A nanobody against a Solirubrobacterales PIN family protein

The target was a putative toxin-antitoxin system toxin component of the PIN family, from a Solirubrobacterales bacterium: MTLRALCDTNVLVSAFIAGGPPSRVIESSIEGRVELVLADPVLGELERVLNLKLGFEPERVRNITALLINISVAQIGAPTQPVEAITGDLDDDVVLACGVNAGVHVIVSGDRRHMLPVREHSGIRIISPQALLAELLGEQ

The starting binder was a nanobody, numbered here sequentially and not by an antibody scheme: EVQLVESGGGLVQAGGSLGLSCSASGLTSSILMYGWYRQAPGKQREFVARISKSGSAKYADTVKGRFTISRDNAKNTVYLQMNSLKPEDTAVYYCSSIIKGFELYWGQGTLVTVSS

The site was mostly helical, with a hydrophobic patch formed by target Phe16, Ile26, Ile30, Leu67 and Ile71 among polar and charged neighbours. From the binder's CDR1, Leu32 and Met33 rested on target Ile30, and in CDR2, Ser52 and Ser54 hydrogen-bonded to target Glu31. In CDR3, Phe102 lay against target Phe16, Ser23, Ile26, Glu27 and Ile30, while Ile98 and Leu104 covered target Leu67. Further hydrogen bonds joined binder Tyr37 and Arg50 to target Asn70, and the backbone of binder Leu104 to target Asn63.

All structures and binding effects described here were computed, and none was measured. Each candidate was made from, and compared with, the working design, meaning the best binder up to that point.

The first candidate changed serine 30 to proline and lysine 53 to leucine, and scored level with the starting design. Binder position 30 had no lasting contact with either side chain. Lys53 had only grazed target Glu31, whereas Leu53 hydrogen-bonded to it through its backbone. That brought no net benefit, and neither change was kept.

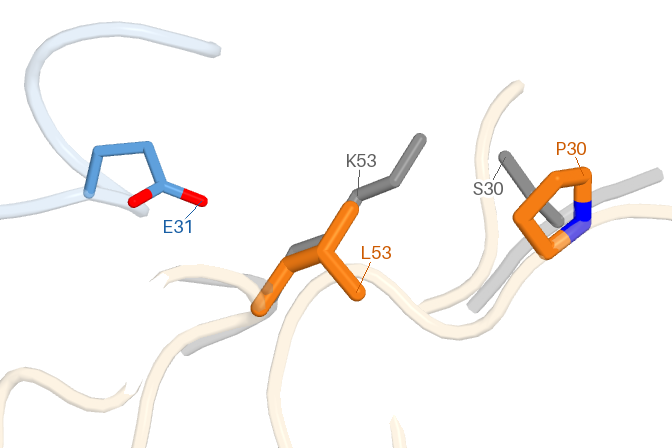
Serine 30 to proline and lysine 53 to leucine with target Glu31, showing old side chains in gray, new ones in orange and target residues in blue. Dashes in these pictures mark polar contacts in a single prediction; only those that persist from model to model count as bonds in the text.

Changing phenylalanine 102 to proline was predicted to weaken binding. Proline still met target Phe16 and Ile30 and added Leu67, but gave up Ser23, Ile26 and Glu27. Its small ring probably could not span the surface that the phenyl ring had covered.

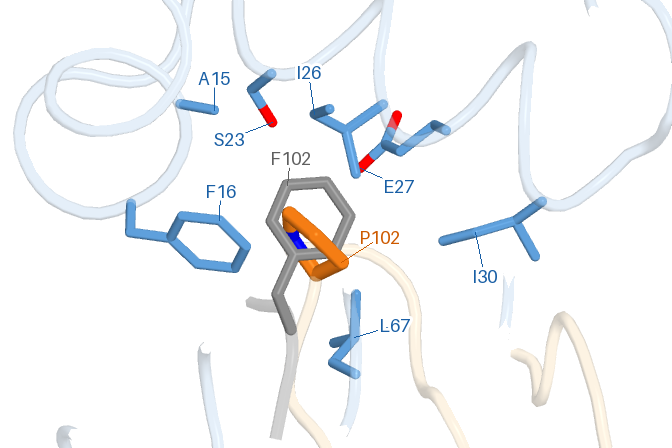
Phenylalanine 102 to proline, with target Phe16, Ile30, Leu67 and their neighbours.

With phenylalanine 102 changed to leucine, the candidate scored below the working design. Leucine touched target Ala15, Phe16, Ser23 and Ile26 but no longer Glu27 or Ile30. The binder also shifted, making some new contacts but losing the hydrogen bonds from its Tyr37 and Leu104. Hydrophobicity alone was apparently not enough here.

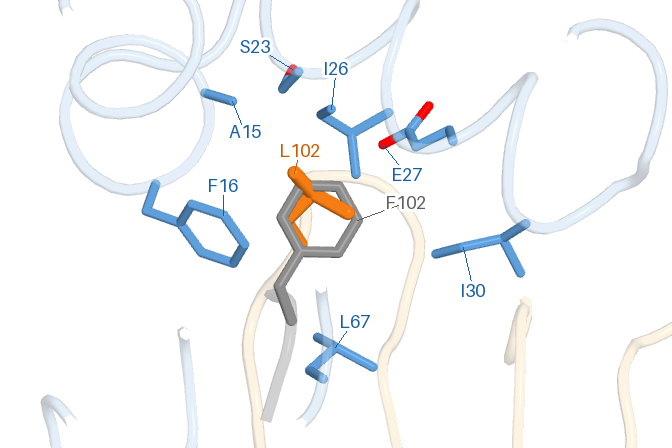
Phenylalanine 102 to leucine, among target residues including Ala15, Phe16, Ser23 and Ile26.

The predicted effect of phenylalanine 102 to tyrosine was negative. The ring kept its contacts except for target Glu27, and tyrosine gained a hydrogen bond to the backbone of target Ser23. A hydroxyl must shed water to enter an interface, and the new bond may not have repaid that cost.

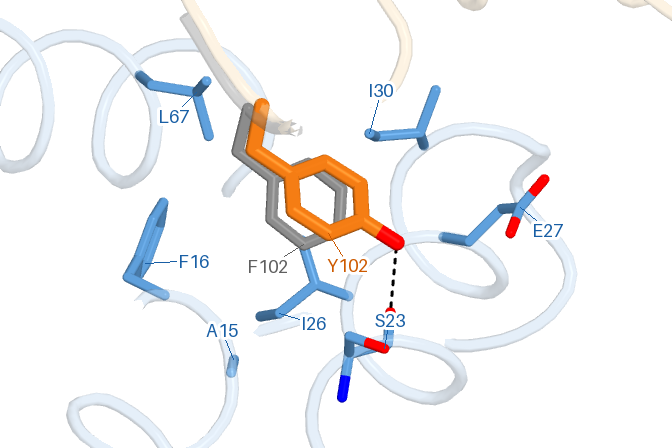
Phenylalanine 102 to tyrosine, with target Ser23, Glu27 and the surrounding patch.

Leucine 32 to phenylalanine came out far behind in the prediction. The larger side chain reached target Glu27 as well as Ile30, but binder Leu104 lost its hydrogen bond to target Asn63 and its packing against Ala66 and Leu67. Extra bulk in CDR1 may have disturbed the seating of CDR3.

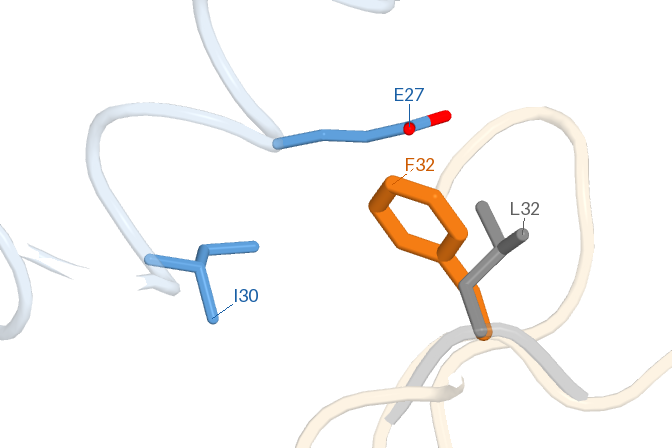
Leucine 32 to phenylalanine beside target Glu27 and Ile30, with the old binder superimposed on the new pose.

A candidate changing leucine 32 to lysine was far inferior by the score. It could not be placed reliably on the target, so there were no new contacts to interpret. A charged side chain would plausibly be a poor partner for target Ile30, where the leucine had rested.

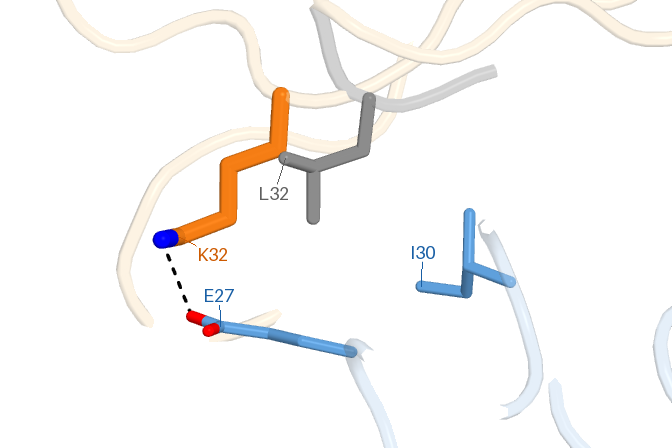
Leucine 32 to lysine, with target Glu27 and Ile30.

Methionine 33 to valine together with phenylalanine 102 to lysine was predicted to weaken binding greatly. Val33 kept target Ile30 but lost Ile71. Lys102 lay along target Phe16 and Ile26 and hydrogen-bonded to Ser23, but left Glu27 and Ile30. Binder Ser52 and Ser54 also lost hydrogen bonds to target Glu31. Either the shortened side chain or the charge in a hydrophobic patch could have been responsible.

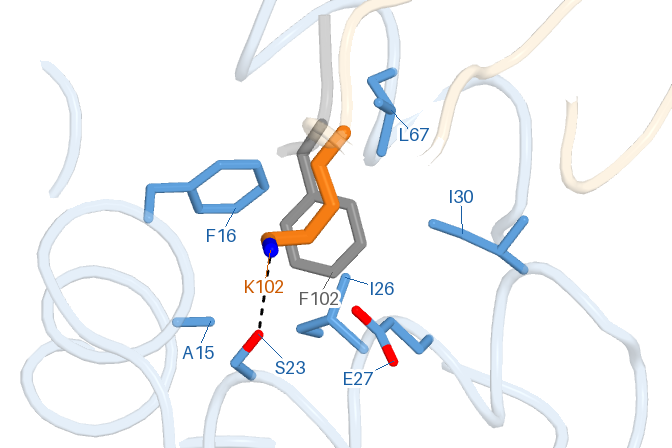
Phenylalanine 102 to lysine, with target Phe16, Ser23, Ile26 and nearby residues.

Pairing lysine 53 to leucine with serine 56 to arginine scored above the working design, and both changes were carried forward. Leu53 again made its backbone hydrogen bond to target Glu31. Ser56 had only brushed that glutamate, while the longer arginine also came lightly against target Gly32 and Arg33. Since Leu53 had brought no gain alongside binder Pro30, the arginine may have mattered, but neither change was tested alone.

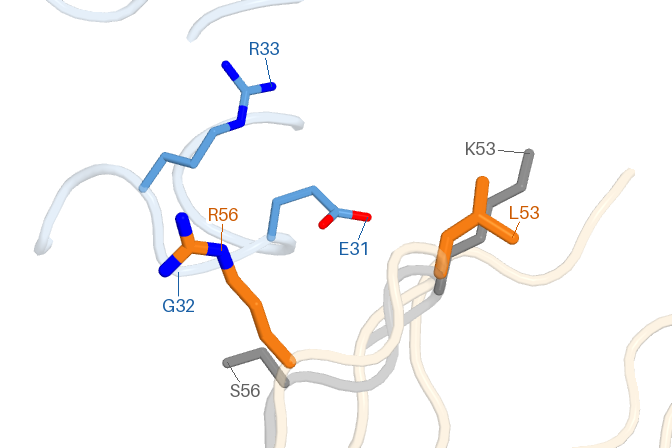
Lysine 53 to leucine and serine 56 to arginine, with target Glu31, Gly32 and Arg33.

Leucine 53 to alanine, combined with phenylalanine 102 to tyrosine, fell far behind the new working design in the prediction. Ala53 lost the backbone hydrogen bond to target Glu31. Tyr102 bonded to the backbone of target Ser23 but lacked the contacts with Ile26 and Glu27, as well as a backbone hydrogen bond to target Arg60 that Phe102 made in the working design. Tyrosine had already been unfavorable alone, and the alanine's share could not be separated.

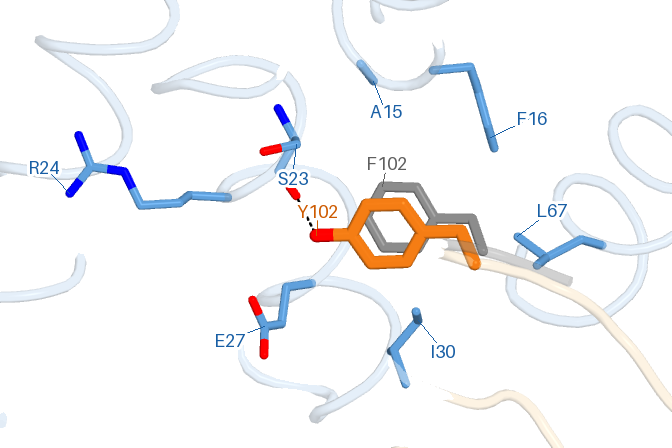
Phenylalanine 102 to tyrosine, with target residues including Phe16, Ser23, Arg24 and Ile30.

Phenylalanine 102 to isoleucine had a strongly negative predicted effect. Of the ring's former partners, only target Phe16 remained. The hydrogen bonds around target Asn70 rearranged, and binder Leu104 lost its bond to target Asn63. A side chain branched close to the backbone seemed a poor substitute for a flat ring.

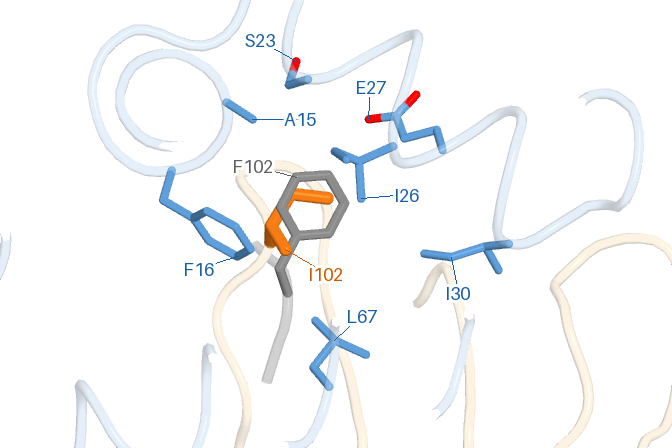
Phenylalanine 102 to isoleucine, with the target patch around Phe16, Ile26 and Ile30.

Changing phenylalanine 102 to valine gave a candidate inferior by the score. Valine retained target Phe16, Ser23 and Ile26 but not Glu27, Ile30 or Arg60. The binder moved, and its Leu32 slid from target Ile30 to Glu27, suggesting that the phenyl ring helped set the position of the whole nanobody.

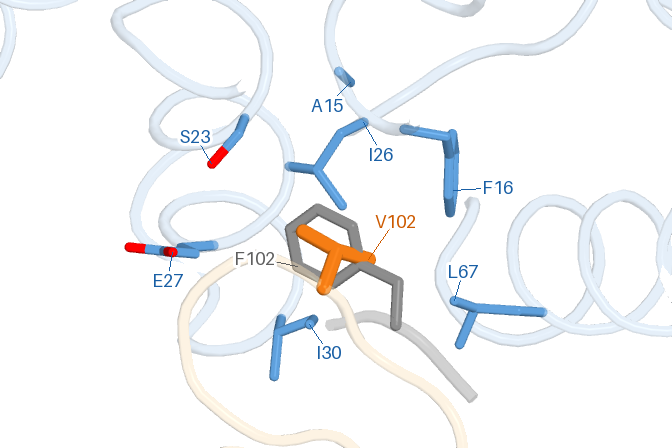
Phenylalanine 102 to valine, with target Phe16, Ser23, Ile26 and adjacent residues.

Methionine 33 to leucine was predicted to strengthen binding, and it entered the working design. Methionine by now touched only target Ile30, and leucine did the same, so the contacts did not explain the gain. Leucine is less flexible and may have lost less freedom on settling there.

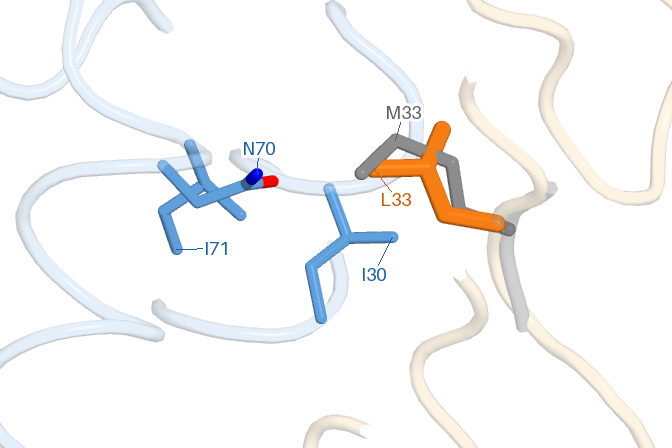
Methionine 33 to leucine, with target Ile30, Asn70 and Ile71.

The candidate with leucine 32 to phenylalanine and arginine 56 to threonine scored far below the working design. Phe32 again spread onto target Glu27, and a salt bridge that binder Lys100 had been making with that glutamate disappeared. Arg56 had by this stage formed a hydrogen bond to the backbone of target Gly32, whereas the shorter threonine made no stable contact. Both losses could have contributed.

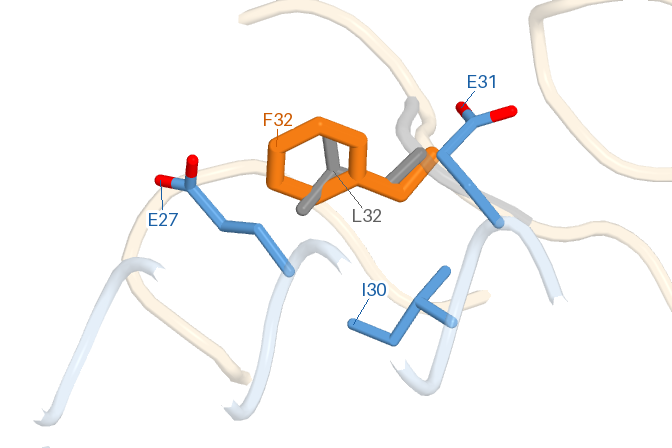
Leucine 32 to phenylalanine, with target Glu27, Ile30 and Glu31.

Isoleucine 99 to threonine came out ahead in the prediction and was kept. Neither residue held a contact with the target. The one new feature, binder Arg56 lying near the similarly charged target Arg33, would not be expected to help. An effect on the shape or solvation of CDR3 was possible, but the contacts gave no explanation.

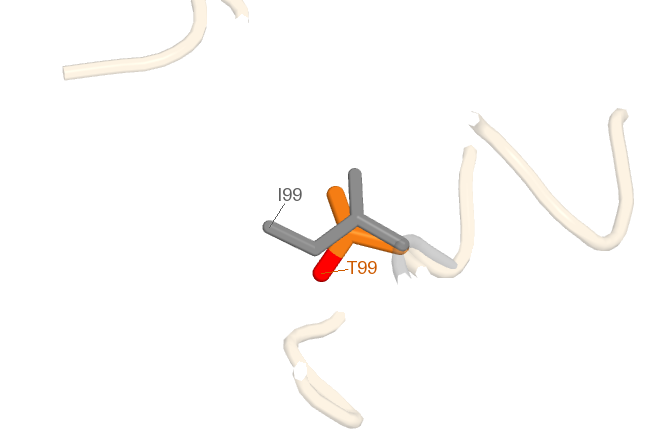
Isoleucine 99 to threonine, with no target residue near enough to draw.

For leucine 33 to phenylalanine, the predicted effect was large and negative. The ring still met target Ile30, but binder Ser52 and Ser54 lost their hydrogen bonds to target Glu31, and binder Phe102 lost its bond to target Arg60. The added bulk probably pushed these polar partners out of alignment.

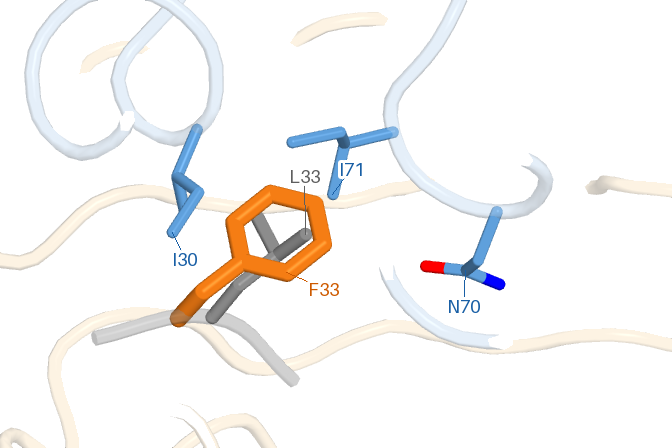
Leucine 33 to phenylalanine, with target Ile30, Asn70 and Ile71.

Leucine 33 to isoleucine was predicted to weaken binding sharply. Contact with target Ile30 survived, yet both binder serines again lost their bonds to target Glu31. Because these side chains are the same size, the position of the branch was the likely cause. The earlier candidate carrying valine here, also branched next to the backbone, had lost the same bonds.

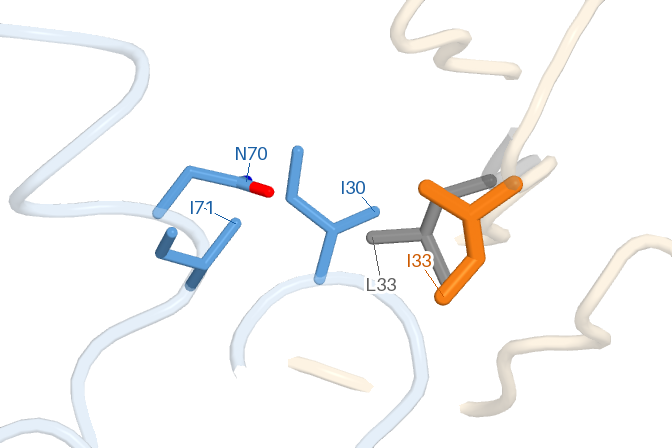
Leucine 33 to isoleucine, with target Ile30, Asn70 and Ile71.

The best design overall scored far above the start. It carried methionine 33 to leucine, lysine 53 to leucine, serine 56 to arginine and isoleucine 99 to threonine: EVQLVESGGGLVQAGGSLGLSCSASGLTSSILLYGWYRQAPGKQREFVARISLSGRAKYADTVKGRFTISRDNAKNTVYLQMNSLKPEDTAVYYCSSITKGFELYWGQGTLVTVSS

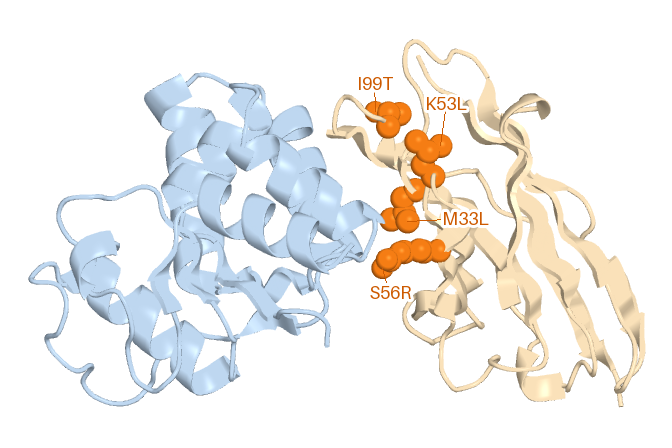
The whole final complex, with the target in pale blue, the binder in pale orange and the changed side chains as orange spheres.

Against this target, the predictions favored a closely fitted hydrophobic centre: phenylalanine at binder position 102 across target Phe16, Ile26 and Ile30, and leucines at binder positions 32 and 33 against Ile30. Binder Ile98 and Leu104, never varied, covered target Leu67. Around that centre, the best design had hydrogen bonds from its Ser52 and Ser54 to target Glu31 and from its Tyr37 to target Asn70, plus a salt bridge from its Lys100 to target Glu27. The predictions also favored binder Leu53 and Arg56 as a pair, and Thr99 for reasons the contacts left open.

They disfavored every replacement tried for binder Phe102, even tyrosine, along with phenylalanine or lysine at position 32 and phenylalanine or isoleucine at position 33. Several of those changes kept their local packing while hydrogen bonds elsewhere were lost, so a side chain here is best judged by whether the rest of the interface stays in place, particularly around target Glu31 and Asn63.